User: How does this nanobody sit on its target, a dinitrogenase iron-molybdenum cofactor biosynthesis domain-containing protein from Thermotogota?

Target: MKVLVTAEGDTAQASVCGRLARAPYFLIYDTQTEQWTSYANPYQQEHGMGSRFAQFAAQKGVQVVLGAAPGPNAKAALDTLGIKFALATGVTAQEALSQYLATHA

Starting nanobody: QVQLVESGGGLVQAGGSLRLSCAASRSIFSIDIMGWYRQAPGKQRELVADILVNGFTIYADSVKGRFTIARDNAKNTAYLQMNSLKPEDTAVYYCNAFNAAEGFEFLWGQGTQVTVSS

Predicted starting complex, target first:
Amino acid sequence: MKVLVTAEGDTAQASVCGRLARAPYFLIYDTQTEQWTSYANPYQQEHGMGSRFAQFAAQKGVQVVLGAAPGPNAKAALDTLGIKFALATGVTAQEALSQYLATHA
Amino acid sequence: QVQLVESGGGLVQAGGSLRLSCAASRSIFSIDIMGWYRQAPGKQRELVADILVNGFTIYADSVKGRFTIARDNAKNTAYLQMNSLKPEDTAVYYCNAFNAAEGFEFLWGQGTQVTVSS
Repeated sequence: MKVLVTAEGDTAQASVCGRLARAPYFLIYDTQTEQWTSYANPYQQEHGMGSRFAQFAAQKGVQVVLGAAPGPNAKAALDTLGIKFALATGVTAQEALSQYLATHA
Repeated sequence: QVQLVESGGGLVQAGGSLRLSCAASRSIFSIDIMGWYRQAPGKQRELVADILVNGFTIYADSVKGRFTIARDNAKNTAYLQMNSLKPEDTAVYYCNAFNAAEGFEFLWGQGTQVTVSS
């Protein structure tokens, strides 16, 4: 499965970002390949990006998003696309992933 | 390069209707037309309407009940039906598309002017 973490930097050691759709980076971990892929977000100042964030996650095959609570449009879009969300704050992207996998093995 | 082409803009009296369309200049499988933004003079660009890959729609509060977005997946074309138009709807309307072959990047059309006179 693929897990997306919204992050302040482009490595798994970066902190989880306090914003979801406007985070500077989207980090996707593939549990089958055990690889992280980093995507830069050039739209951090653009409004209305919640649905586009959810569409991006769906197109990448993401099943779970870890990060800050979604706004209304992001939540509605994630729900309708069948993408789960789990809150992660105050940790690195790797820590958020490890905590999620430990409780959802 | 793939370009998005908007059409259907123009001048209309308040209370009137317009239908915008947006299509890619070339068909490629990685392009999904997402919807519409608009920008009025002196304002930031704002979301008007989106349609997700599964057909779920999202509207700005200011247009709910008046505007309807639809997508024809066979033609890879999106439509924005704008009813009960108001002078406040005057703006350049931009469609955009997600390119799945790219990262988190979107293609933007050149825009089509909608002018609503009272």

Reply: It lies across a largely helical surface. Numbering sequentially along each chain, binder Tyr37, Asp50 and Asn96 make polar contacts with target Arg52. Phe104 and Phe106 in CDR3 meet target Tyr43 and Met49, while CDR2 reaches target Thr80 and Leu81. All structures and binding outcomes here are computed predictions, not measurements.

User: What does mutating binder phenylalanine 104 to glutamate do?

Reply: Predicted affinity is far lower. Phe104 nestles among target residues including Phe26, Tyr43, Met49, Phe53 and Phe56, and the mutant has no reliable pose. Burying a charge in such greasy surroundings is probably costly.

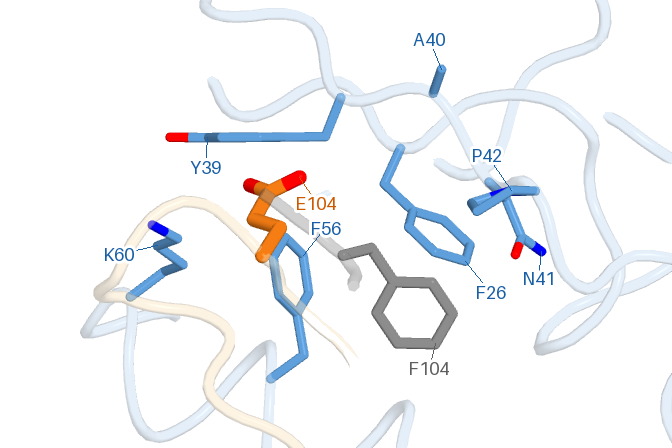
Phenylalanine 104 to glutamate near target Phe26 and Phe56, with the old side chain gray, the new orange and target residues blue. Throughout, dashed lines are the polar contacts of just the one model drawn; some don't hold up in repeat predictions, and the text doesn't count them.

User: What about leucine 52 to tyrosine, phenylalanine 56 to methionine and phenylalanine 104 to isoleucine?

Reply: This mutant is far inferior by the score and cannot be placed confidently. It alters both the CDR2 contacts around target Thr80 and the aromatic packing of binder Phe104, so no single mutation takes the blame.

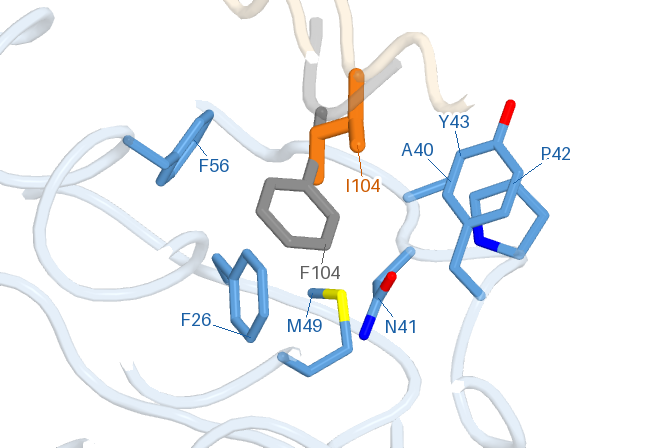
Phenylalanine 104 to isoleucine, with target Phe26, Tyr43 and Phe56.

User: And phenylalanine 56 to tyrosine with phenylalanine 106 to methionine?

Reply: The modelled interaction gets stronger, making this the current lead. Binder Tyr56 still rests on target Ala76 and Thr80. Met106 keeps the backbone hydrogen bond to target Tyr43 and trades target Met49 for Glu46. Its flexible chain may fit better, though either mutation could be responsible.

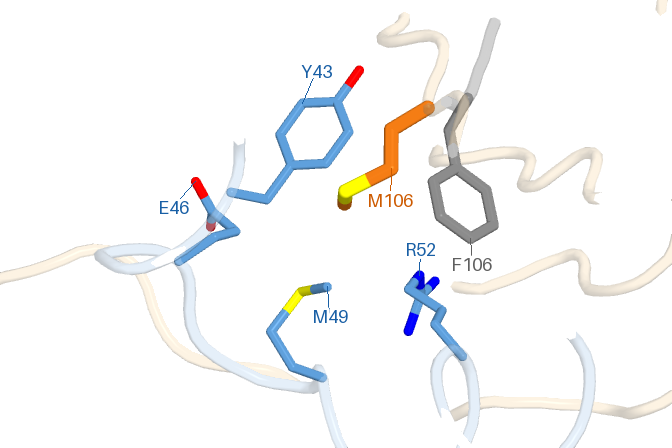
Phenylalanine 106 to methionine, with target Tyr43, Glu46, Met49 and Arg52.

User: How about phenylalanine 29 to serine, leucine 52 to phenylalanine and isoleucine 58 to valine?

Reply: Predicted affinity falls far below the current lead's. The pose shifts, and binder position 52 leaves target Leu81 for Ser51, Ala76 and Ala77. Val58 still meets target Asn73, and position 29 stays off the interface. Binder Ile33 loses its packing against target Ser51 and Arg52, which may contribute.

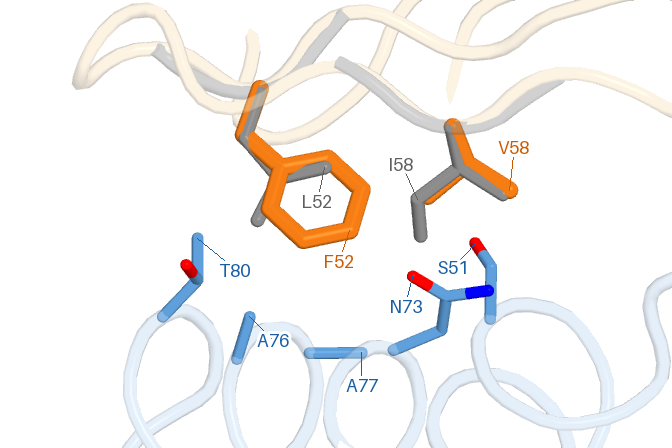
Leucine 52 to phenylalanine and isoleucine 58 to valine, with target Ser51, Asn73 and Ala77.

User: What happens with alanine 100 to tryptophan?

Reply: The modelled interaction gets much weaker, with no dependable pose. Ala100 fits against target Phe56 and Gln59, where an indole ring probably lacks room.

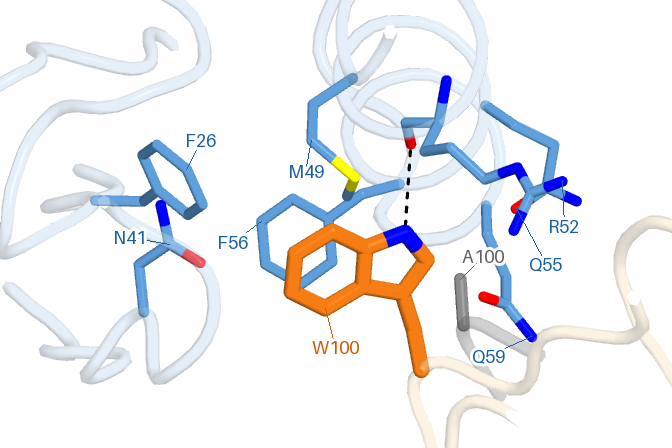
Alanine 100 to tryptophan, with target Gln55, Phe56 and Gln59.

User: Aspartate 32 to glutamate, tyrosine 56 to arginine and alanine 100 to aspartate?

Reply: By the score it is far inferior, and its placement is uncertain. The side chain touching target Gln55 lengthens, while charges replace Tyr56 and Ala100 beside target Ala76 and Phe56, respectively. Those nonpolar neighbours may suit charges poorly, but the effects cannot be separated.

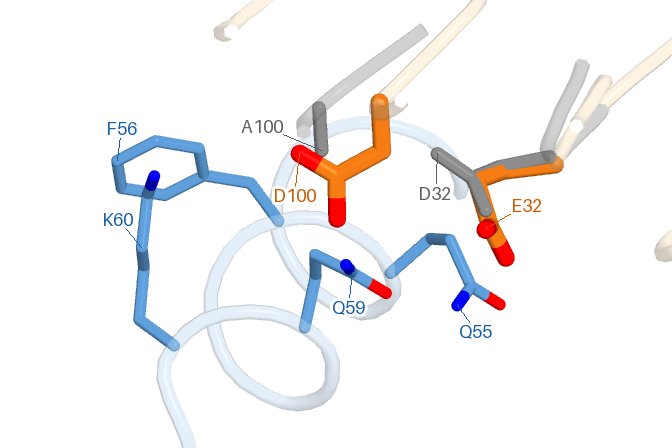
Alanine 100 to aspartate and aspartate 32 to glutamate, with target Gln55, Phe56 and Lys60.

User: Leucine 52 to phenylalanine with valine 53 to serine?

Reply: Predicted affinity is about the same, so the current lead stays. Phe52 touches target Ser51 in place of Leu81, and Ser53 gives up a marginal contact with target Gln55. Gains and losses elsewhere may cancel.

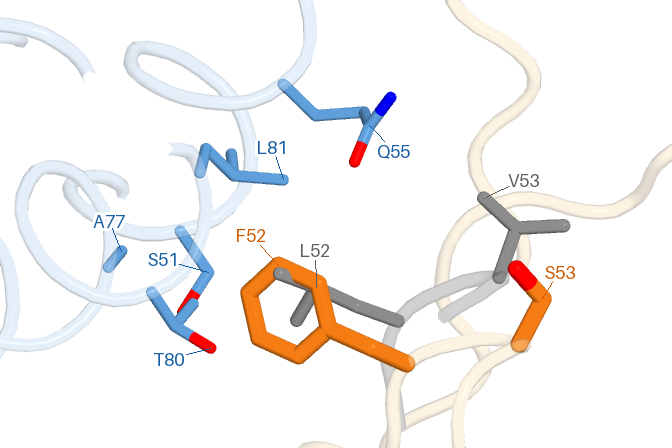
Leucine 52 to phenylalanine and valine 53 to serine, with target Ser51, Gln55 and Leu81.

User: And leucine 52 to phenylalanine with valine 53 to isoleucine?

Reply: It is roughly level by the score and is not kept. Phe52 again meets target Ser51, and binder Ile53 finds no lasting partner. Since polar and greasy replacements fare alike, position 53 seems to contribute little.

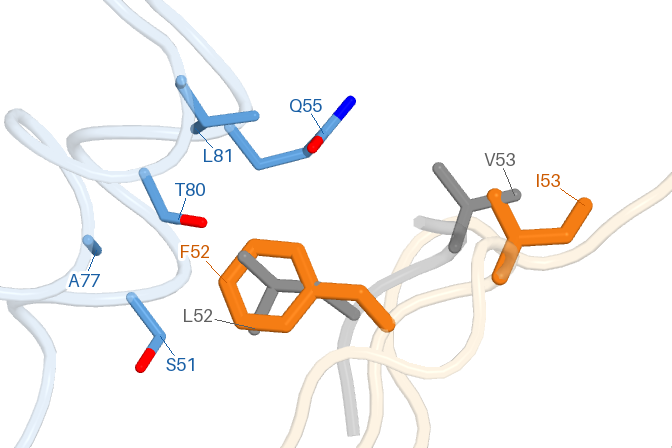
Leucine 52 to phenylalanine and valine 53 to isoleucine, with target Ser51, Gln55 and Leu81.

User: What of glycine 35 to serine, aspartate 50 to lysine and leucine 52 to isoleucine?

Reply: Predicted affinity is much lower, and no convincing pose emerges. Asp50 forms a salt bridge with target Arg52, which lysine would plausibly repel. The other mutations, beside target Arg52 and Leu81, may also matter.

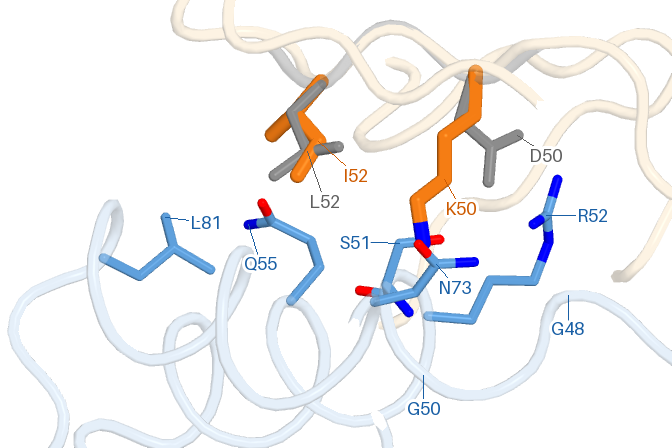
Aspartate 50 to lysine and leucine 52 to isoleucine, with target Ser51, Arg52 and Leu81.

User: Aspartate 32 to lysine, leucine 52 to arginine and asparagine 96 to serine?

Reply: The modelled interaction weakens sharply, leaving no trustworthy pose. Serine may be too short to keep Asn96's hydrogen bond to target Arg52, and added positive charge near that arginine could compound the loss.

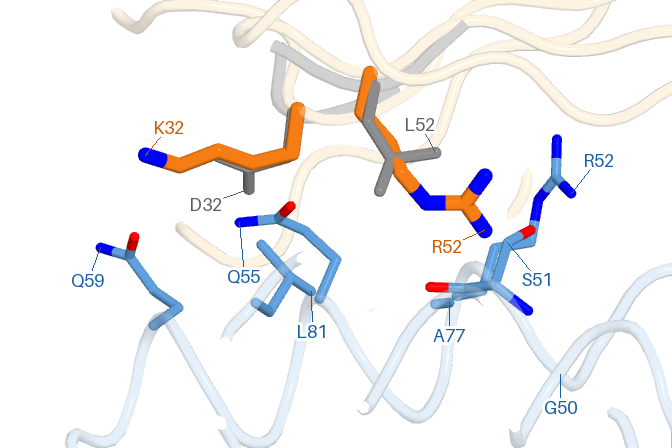
Leucine 52 to arginine and aspartate 32 to lysine, with target Arg52, Gln55 and Leu81.

User: Leucine 52 to phenylalanine, isoleucine 58 to valine and asparagine 99 to leucine?

Reply: This mutant is superior by the score and becomes the current lead. Phe52 keeps target Leu81 while spreading onto Ser51, Gln55 and Ala77, and binder Asp32 gains a hydrogen bond to target Gln55. Val58 leaves target Asn73 and only grazes Ser51. Binder position 99 has no stable target contact before or after, so any effect it has is presumably indirect.

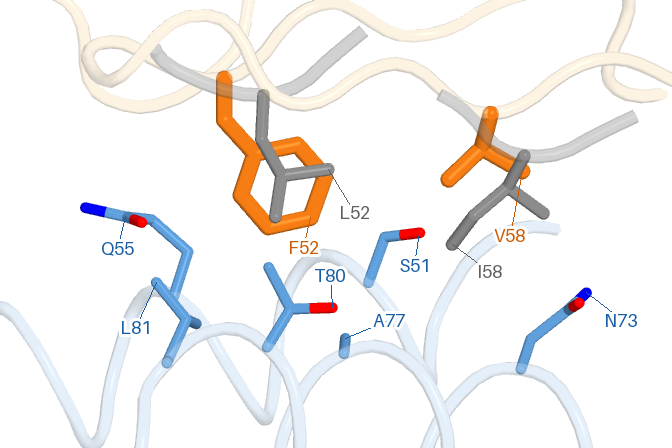
Leucine 52 to phenylalanine and isoleucine 58 to valine, with target Ser51, Gln55, Ala77 and Leu81.

User: How does isoleucine 33 to histidine fare?

Reply: Predicted affinity drops steeply, and the pose is unresolved. Ile33 lies against target Ser51, Arg52 and Gln55, where a flat, polar ring probably fits less well than a branched hydrocarbon.

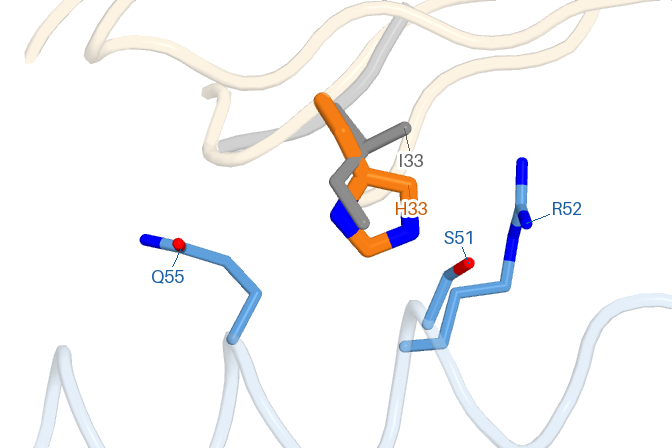
Isoleucine 33 to histidine, with target Ser51, Arg52 and Gln55.

User: And phenylalanine 29 to serine alone?

Reply: Predicted affinity is higher, and this is now the current lead. Neither side chain steadily touches the target, so contacts do not explain the gain. This mutant differs from the far inferior earlier Ser29 mutant only by binder Leu99, so that leucine matters in this background, perhaps by shaping CDR3.

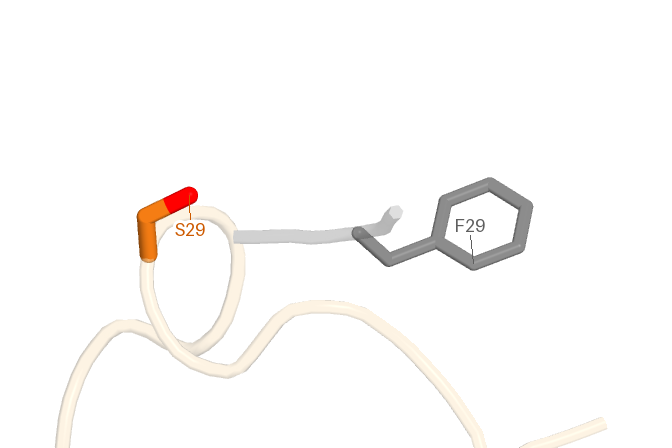
Phenylalanine 29 to serine, with no target residue near enough to draw.

User: Tyrosine 56 to asparagine, phenylalanine 98 to tyrosine and alanine 100 to glycine?

Reply: The result is far inferior by the score, and the nanobody docks differently. Binder position 56 moves from target Ala77 and Thr80 to Gln59, and position 98 from target Arg52 and Phe56 to Ala40 and Pro42. Gly100 merely brushes target Tyr39. Together, the mutations seem to undo the packing along the helices.

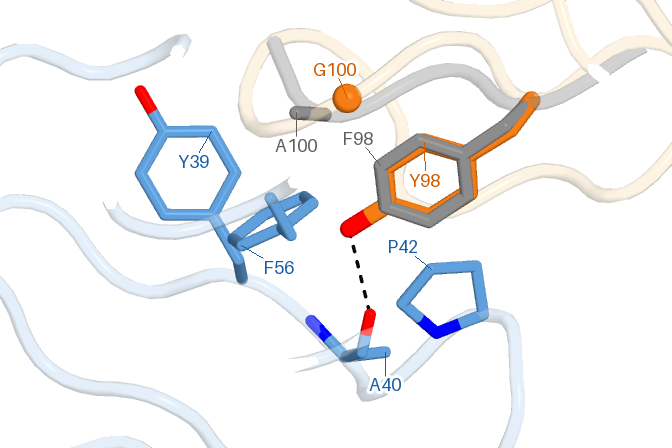
Phenylalanine 98 to tyrosine and alanine 100 to glycine, with target Tyr39, Ala40, Pro42 and Phe56.

User: What about tyrosine 56 to serine?

Reply: The modelled interaction gets weaker. Serine loses the ring's contacts with target Ala77 and Thr80. Binder Phe52 also loses target Ala77, and Asp50 its hydrogen bond to target Ser51, suggesting that the ring helps seat CDR2.

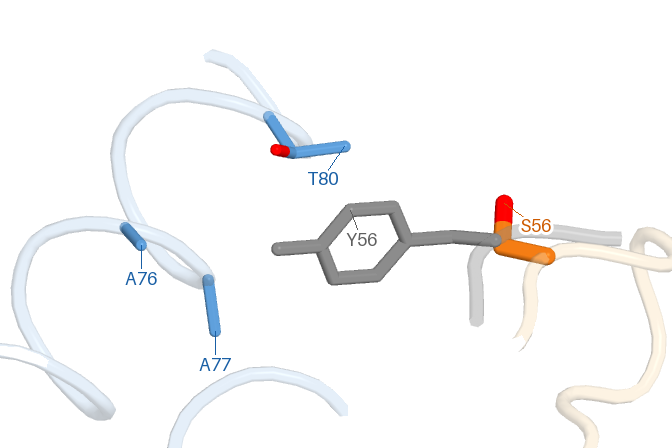
Tyrosine 56 to serine, with target Ala76, Ala77 and Thr80.

User: Aspartate 32 to glycine, glycine 35 to arginine and phenylalanine 52 to tryptophan?

Reply: Predicted affinity is far lower, without a credible pose. The mutations remove a hydrogen-bond partner of target Gln55, put a bulky cation beside target Arg52 and enlarge the ring against target Ser51. Any of these could hurt.

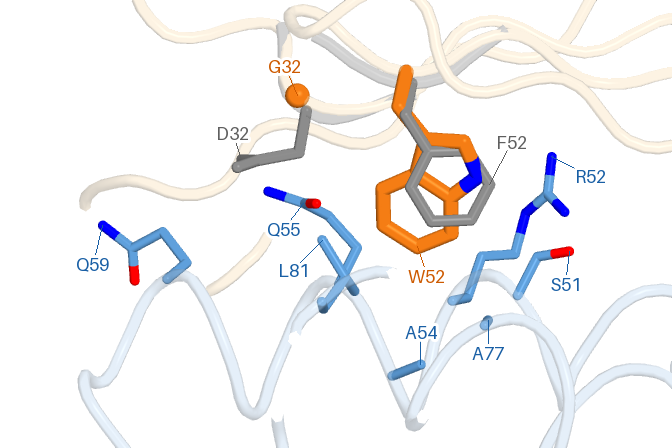
Phenylalanine 52 to tryptophan and aspartate 32 to glycine, with target Ser51, Gln55 and Ala77.

User: Glycine 103 to serine?

Reply: It is far inferior by the score. Gly103 skims target Tyr39 and Phe56, and serine keeps only the latter, a change too small to explain the result. The loop may need a backbone shape that glycine adopts more easily.

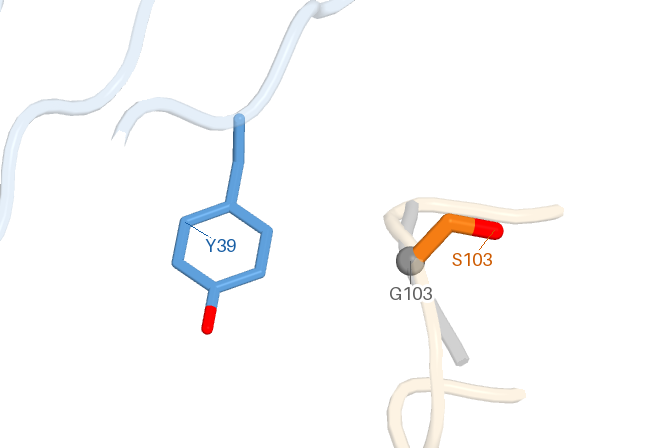
Glycine 103 to serine, with target Tyr39.

User: And aspartate 50 to valine?

Reply: The modelled interaction becomes much weaker, with no settled pose. Valine can supply neither the salt bridge to target Arg52 nor the hydrogen bond to target Ser51, probably leaving that arginine's charge uncompensated.

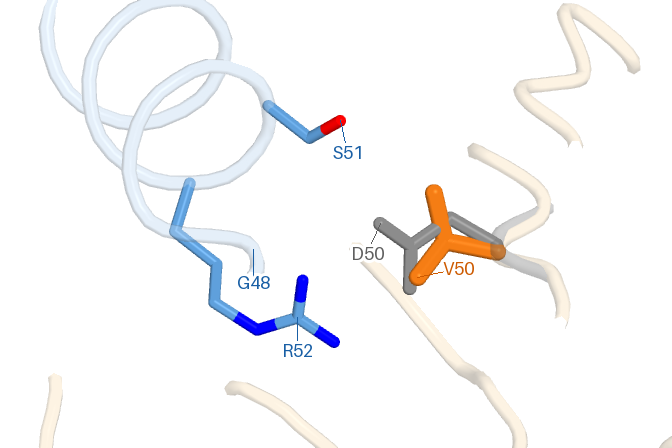
Aspartate 50 to valine, with target Gly48, Ser51 and Arg52.

User: Which design is best overall?

Reply: The lead carrying Ser29, Phe52, Tyr56, Val58, Leu99 and Met106, whose predicted affinity is far higher than the starting design's.

Its sequence: QVQLVESGGGLVQAGGSLRLSCAASRSISSIDIMGWYRQAPGKQRELVADIFVNGYTVYADSVKGRFTIARDNAKNTAYLQMNSLKPEDTAVYYCNAFLAAEGFEMLWGQGTQVTVSS

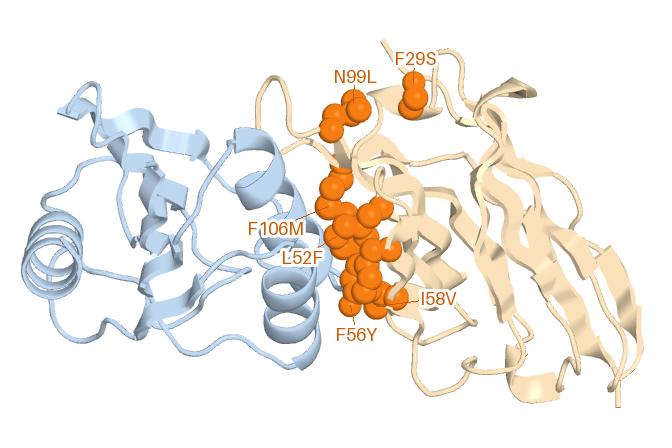
The final complex, with the target pale blue, the binder pale orange and side chains that differ from the start as orange spheres.

User: What does this target want from a binder?

Reply: The predictions favor surrounding target Arg52 with an acidic side chain at binder position 50, hydrogen bonds from Tyr37 and Asn96, and packing from Ile33 and Phe98. They favor Phe104 in the target's aromatic patch, Met106 against target Tyr43, and rings at binder positions 52 and 56 against the helix bearing target Ala77. Binder Ala100 and Gly103 are best left small, while Ser29 and Leu99 appear to help indirectly.

They disfavor charge in the aromatic patch, bulk at binder position 100, histidine at 33, serine at 56 and loss of the acid at 50. Positive charge near target Arg52 also looks unfavorable, though that evidence comes only from combined mutations.